# Editing a minibinder against an M15 family metallopeptidase

The target is an M15 family metallopeptidase, or possibly one domain of it.

Target sequence: MASRSLLDLNPETRKRAEMFVAKCATFGIEVLIYCTYRSEKEQEVLYAQGRTTTGPNPRRSKPMGDIVTNARGGQSWHNFRAAFDFVPLVGGKAAWSDKGLYETCGKIAESLDLEWAGRWTGSLRETAHCQFREGLSLAQAVAKWRV

Starting binder, 68 residues: MEGFSPAAKERAARAIERRAERILRPPEQLVMFVRAAYFFAPGEELPEDATGEEALRRLREWLRRLRQ

Backbone model:
């Protein structure tokens, strides 16, 4: 089960996530952080969605589910406590389709040295995803952070 | 937030307050949020050893002043 707690982020990512939430609020935008740490096992389960008959969504999405990640266990910055997903709230409800709010929040994230995946192009664009890689490659992160 | 219109200050105050109130546990997360909010809205300082209760009290006082 993926965490929603900022306390499960590594120290440098947690600091920036805390500042992100606060800075959005100073612009009148409440955000919900709905994913932080995800284990490598959970990442493998997500990777299987849309690819196997034994995926995480057995009835509705197992054979006809959407592929939601191309990252296997150890290939997502969530696995290293270095990423979080957010959604802006409007009237206390998640505004999943509000592109303008996502872009505003994304720019706020970038002002805090977070990478906002809404800048990525093609099928890998993820408007909710922020990460802080500390200048490391995935291989370096595996060597440094894998427990 | 210097230079914000009264309406923008009210929106910010509401968002900050709602976020703080959603952080029921653990109190460490509330303290961290208040410190971050103060970084972007100067005029207050949170003691290094502040409890969650004290952090919330100081935050509400600051937001009251912001709304004036």
């Amino acid at each position: 089960m993926a965490s929603r707690s900022l306390l499960d982020l590594n120290p440098e990512t947690r600091k920036r996530a805390e500042m992100f939430v606060a800075k959005c609020a100073t612009f009148g935008i409440e955000v919900l952080i709905y994913c932080t740490y995800r284990s490598e096992k959970e990442q493998e389960v997500l990777y299987a969605q849309g690819r196997t008959t034994t995926g995480p969504n057995p009835r509705r999405s197992k054979p006809m589910g959407d592929i939601v990640t191309n990252a296997r266990g150890g290939q997502s910055w969530h696995n290293f406590r270095a990423a979080f997903d957010f959604v802006p709230l409007v009237g206390g409800k998640a505004a999943w389709s509000d592109k303008g709010l996502y872009e505003t929040c994304g720019k706020i994230a970038e002002s805090l040295d977070l990478e906002w995946a809404g800048r990525w192009t093609g099928s890998l664009r993820e408007t909710a995803h922020c990460q802080f890689r500390e200048g490391l490659s995935l291989a370096q992160a595996v060597a440094k952070w894998r427990v | 937030m210097e230079g914000f219109s009264p309406a923008a200050k009210e929106r910010a105050a509401r968002a900050i307050e709602r976020r703080a109130e959603r952080i029921l546990r653990p109190p460490e997360q509330l303290v961290m949020f208040v410190r971050a909010a103060y970084f972007f809205a100067p005029g207050e300082e949170l003691p290094e050893d502040a409890t969650g209760e004290e952090a919330l009290r100081r935050l509400r006082e600051w937001l009251r002043r912001l709304r004036q």

The site centers on a target helix that presents E18, M19, V21, A22, K23, A25 and T26, followed by a loop carrying G28, I29 and E30. Much of this surface is small or nonpolar side chains, with charged ones alongside.

At the start, binder helix 1 lays A12, A15, I16 and R19 along the target helix and the beginning of the loop, and binder R22 forms a salt bridge with target E30. Binder helix 2 adds M32, F33, A36, F39 and F40. All the complexes here are computed models, and the binding outcomes are predictions drawn from them, with nothing measured. Each step edits the best design so far, called the reference, and is compared with it.

## Step 1: I16→M

Against the target, I16→M makes for a worse predicted binder. In helix 1, binder I16 rests against target A25, whereas the methionine variant has no reliably modelled pose. A compact, branched side chain may cover the small alanine better than a long, flexible one. I16 stays.

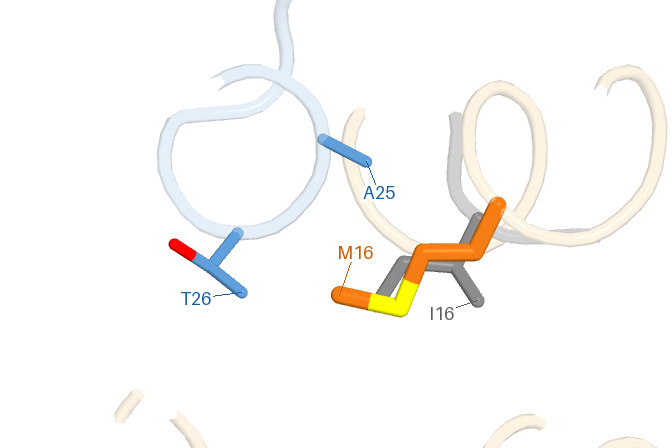
I16→M near target A25 and T26, with the old side chain gray, the new one orange and target residues blue. These views use one predicted model apiece and draw its polar contacts as dashes; the text goes by what most predictions agree on, which may be fewer bonds.

## Step 2: F33→Y

Judged against the reference, the F33→Y variant's predicted hold on the target is looser. Binder F33, in helix 2, covers target V21 and A22, and with tyrosine the binder's placement becomes uncertain. Neither target side chain can hydrogen-bond, so burying an added hydroxyl there is plausibly costly. The edit is dropped.

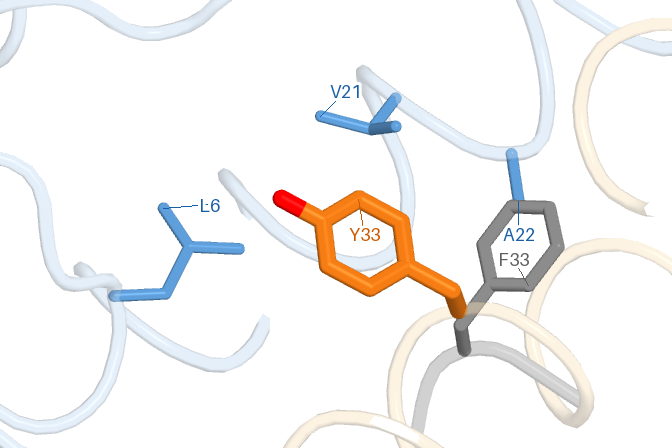
F33→Y laid onto the earlier design's pose, with target L6, V21 and A22.

## Step 3: F40→H

The binder with F40→H is expected to bind far less avidly than the reference. Further along helix 2, F40 spans target M19, A22, K23 and T26. The histidine variant cannot be placed with confidence, but its smaller, more polar ring probably makes a poor cover for this broad patch. F40 is kept.

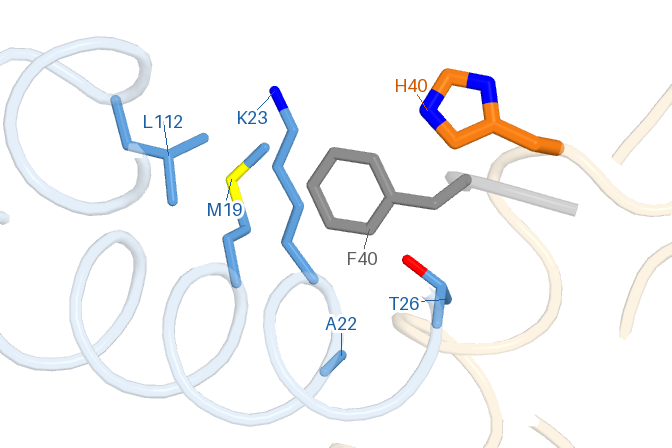
F40→H overlaid on the earlier design's pose, with target M19, A22, K23, T26 and L112.

## Step 4: R25→D

Next to the reference, the R25→D variant is predicted to bind better. Position 25 lies in a binder loop, and neither side chain keeps a contact with the target. Elsewhere, binder R18 comes to rest against target E30. Reversing a charge in this arginine-rich stretch might influence helix 1 indirectly, though the contacts do not establish a cause. D25 enters the reference.

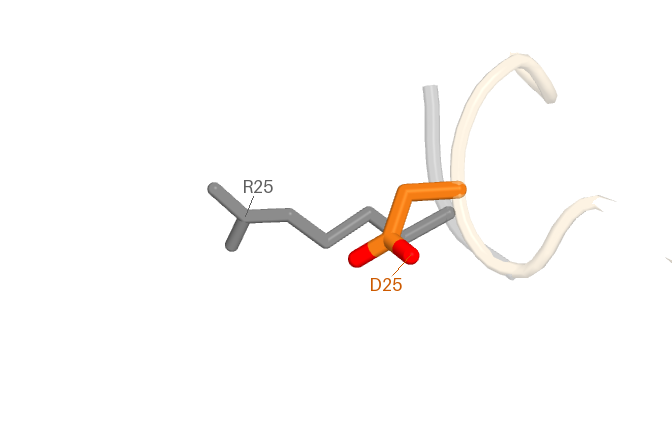
R25→D, with no target residue near enough to draw.

## Step 5: R22→E

With R22→E, the modelled complex seems about as tightly bound as the reference. Binder R22 in helix 1 pairs with target E30, while the glutamate finds no lasting partner. The salt bridge apparently adds little, perhaps because water competes well for both charges. R22 remains.

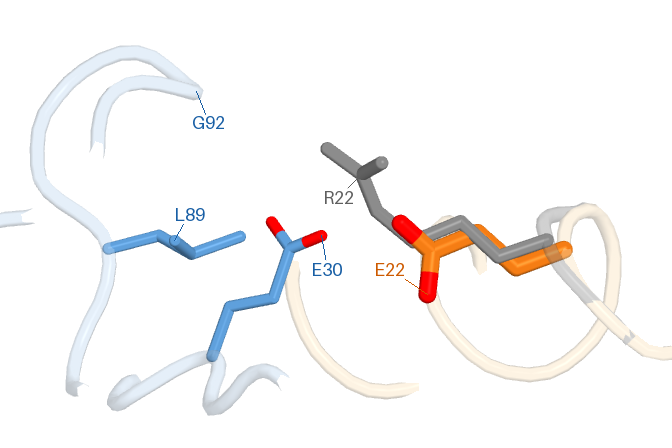
R22→E beside target E30, L89 and G92.

## Step 6: F33→V

F33→V makes for a far worse binder against the target in the prediction. The ring over target V21 and A22 is removed, and no dependable pose emerges. Valine is nonpolar but probably too short to fill the space. Taken with the tyrosine result, this suggests that binder position 33 needs both bulk and a nonpolar tip. F33 stays.

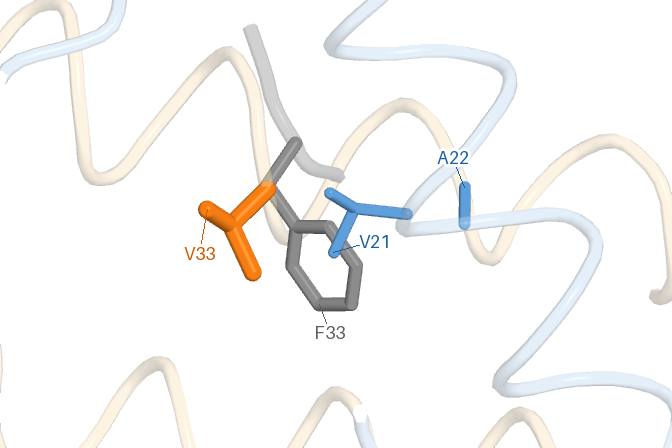
F33→V laid onto the earlier design's pose, with target V21 and A22.

## Step 7: Q29→L

Compared with the reference, the Q29→L variant has a looser computed hold on the target. Binder Q29, early in helix 2, only grazes target L6, while leucine settles against target L7. The new nonpolar contact does not explain the decline, and it shows that an added contact need not improve a design. Q29 is retained.

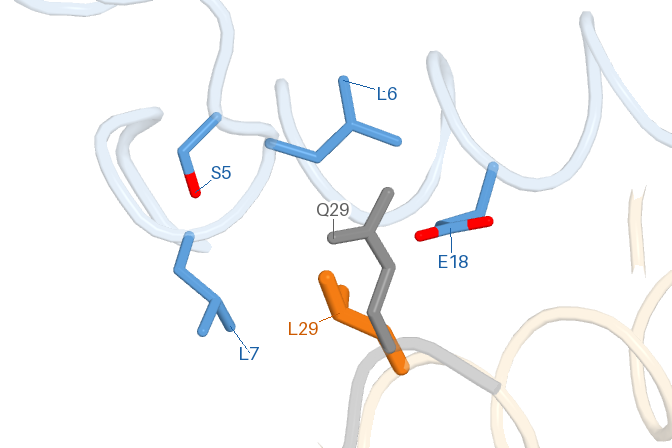
Q29→L near target S5, L6, L7 and E18.

## Step 8: R19→V

The binder with R19→V is predicted to bind more avidly than the reference. In helix 1, R19 leans on target V21, and valine meets both V21 and E30. A short, nonpolar side chain may fit here more snugly than a long, charged one. The gain comes despite lost contacts between binder M1 and target T26, binder M32 and target R14, and binder A36 and target M19. V19 is carried forward with D25.

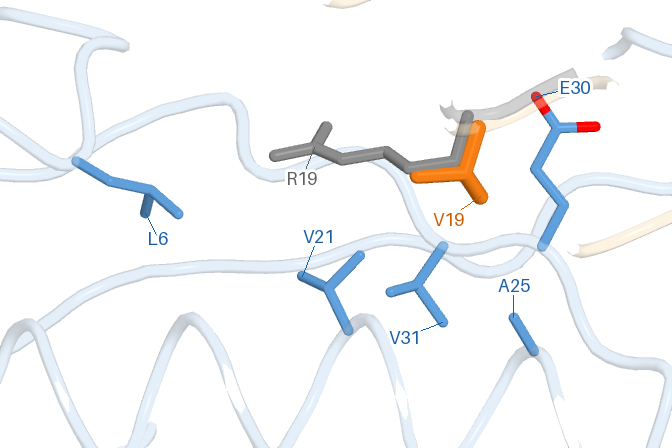
R19→V among target L6, V21, A25, E30 and V31.

## Step 9: V19→I

Next to the reference, the V19→I variant binds about equally well in the model. Isoleucine branches at the beta carbon, as valine does, and keeps the contacts with target V21 and E30. Binder M1, M32 and A36 pick up target T26, L7 and E18, respectively, while binder I16 loses target T26 and binder F40 loses target L112. These shifts may offset one another. V19 stays.

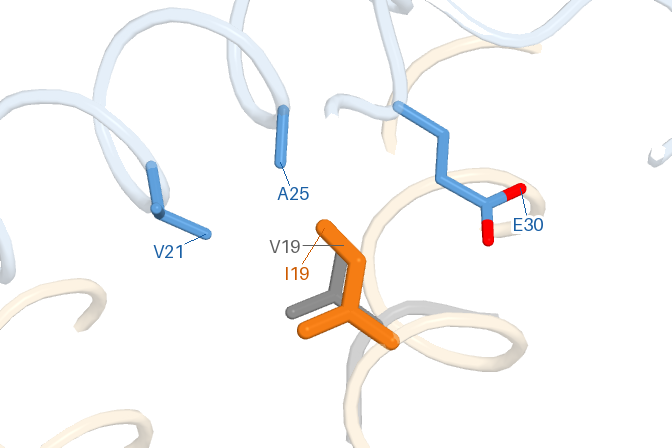
V19→I with target V21, A25 and E30.

## Step 10: V19→N

With V19→N, the predicted complex seems more loosely bound. Where binder V19 sits closely against target V21 and E30, asparagine only brushes those residues and target A25 and V31. Small size is evidently not enough, and the polar amide likely substitutes poorly for valine's methyl groups. The edit is set aside.

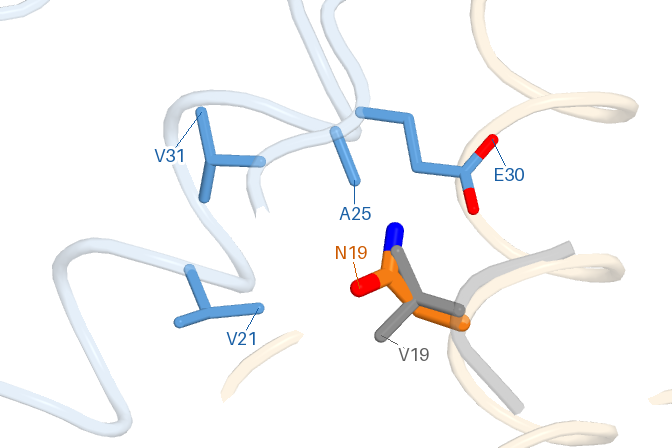
V19→N with target V21, A25, E30 and V31.

## Step 11: R11→I

Against the target, R11→I is computed to make a far worse binder. R11 in binder helix 1 has only glancing contact with target G28, and isoleucine lies more fully against it. That contact does not account for so large a drop. The arginine's charge or its greater tendency to form a helix may matter. R11 is kept.

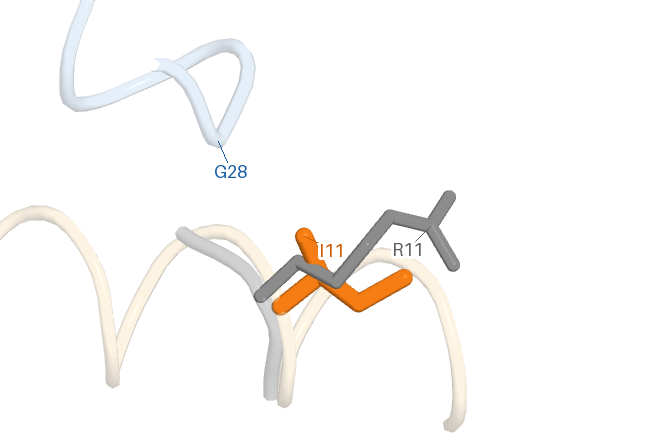
R11→I beside target G28.

## Step 12: V19→L

Judged against the reference, the V19→L variant's modelled hold is much looser. Leucine keeps target V21 but loses target E30. Since isoleucine is the same size and is tolerated, shape is the likely issue: branching next to the backbone seems to suit binder position 19 better than branching one carbon further out. The reference keeps V19.

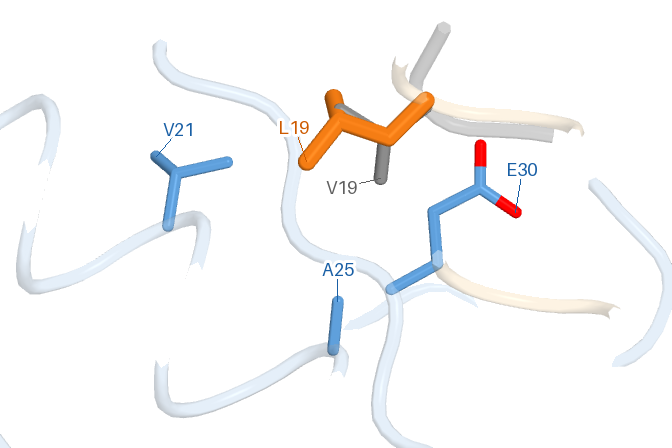
V19→L with target V21, A25 and E30.

## Step 13: I16→D

The binder with I16→D is expected to bind much less avidly than the reference. Binder I16 now lies against target A25 and T26, and the aspartate variant yields no trustworthy pose. The edit probably trades nonpolar packing for the cost of pulling a charge out of water. I16 remains.

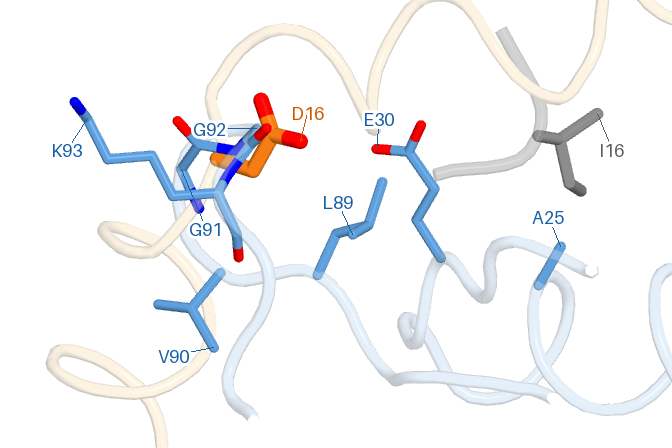
I16→D overlaid on the earlier design's pose, with target residues including A25, E30, L89 and G92.

## Step 14: F4→Y

Next to the reference, the F4→Y variant is predicted to bind better. F4, in the binder's N-terminal loop, only skims target T26, whereas tyrosine hydrogen-bonds to that residue's backbone. Binder A15 also gains target I29, and binder F40 loses target T26. The same substitution fares worse at binder position 33, and the likely difference is that here the hydroxyl has a partner. Y4 joins V19 and D25 in the reference.

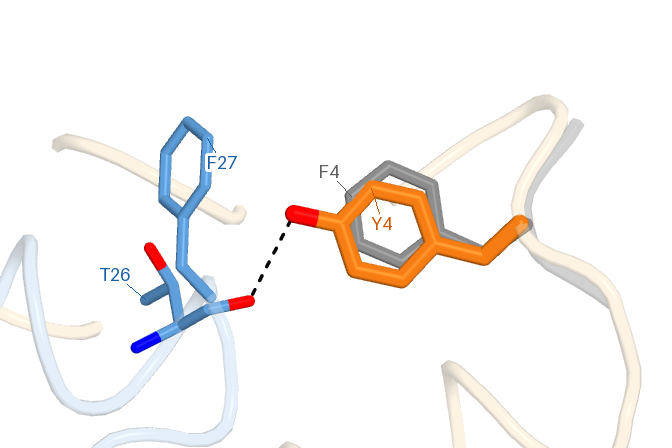
F4→Y beside target T26 and F27.

## Step 15: Y4→I

With Y4→I, the computed complex seems far more loosely bound. The hydrogen bond to the backbone of target T26 disappears, and isoleucine holds no consistent contact. Binder F40 regains target T26, which does not make up the loss. The ring's reach and the hydroxyl may both matter, so far as one edit removing both can show. Y4 stays.

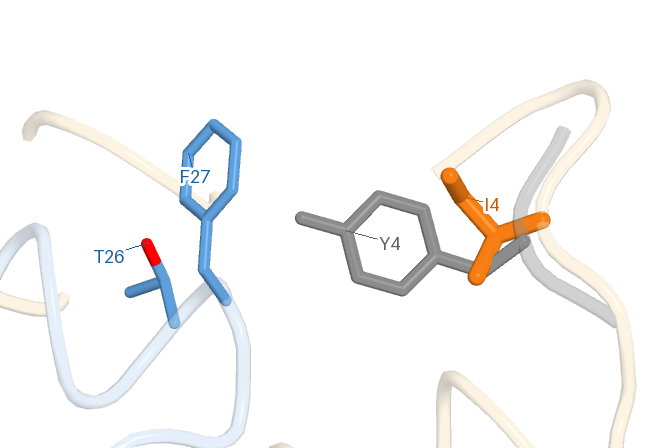
Y4→I beside target T26 and F27.

## Step 16: A37→I

Against the target, A37→I makes for a better predicted binder. Binder A37, between F33 and F40 on the same face of helix 2, scarcely reaches target A22 and T26. Isoleucine sits against target A22, plausibly filling space between the two rings and making the nonpolar surface more continuous. I37 is carried forward.

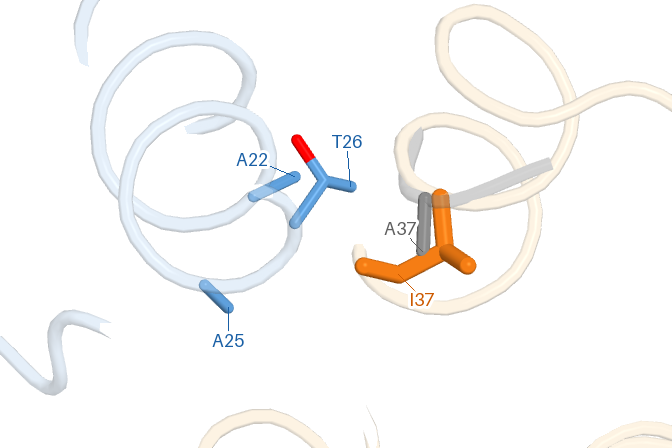
A37→I with target A22, A25 and T26.

## The design with F4→Y + R19→V + R25→D + A37→I

The best design overall carries F4→Y + R19→V + R25→D + A37→I. It is predicted to bind far better than the start, and its interface is modelled with confidence.

Final sequence: MEGYSPAAKERAARAIERVAERILDPPEQLVMFVRAIYFFAPGEELPEDATGEEALRRLREWLRRLRQ

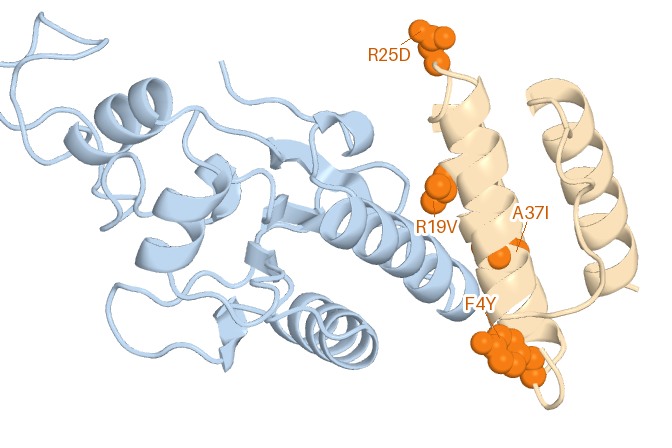
The whole final complex, with the target pale blue, the binder pale orange and side chains that differ from the start as orange spheres.

## What this target wants from a binder

The predictions favor a closely fitted nonpolar cover for the target helix. On binder helix 2, F33, I37 and F40 converge on target A22, while M32 and F39 meet target E18 and M19. Phenylalanine is preferred over tyrosine or valine at 33 and over histidine at 40, and isoleucine over alanine at 37.

On binder helix 1, A12 and A15 lie close to the target, and the models favor beta-branched nonpolar residues beside them: isoleucine at 16, and valine or isoleucine at 19. They disfavor methionine or aspartate at 16, and arginine, asparagine or leucine at 19.

Around this core, the predictions favor tyrosine at binder position 4, bonded to the backbone of target T26, and aspartate at binder position 25, away from the interface. The salt bridge from binder R22 to target E30 appears dispensable. The nonpolar swaps R11→I and Q29→L are best avoided, since each adds contact yet weakens predicted binding.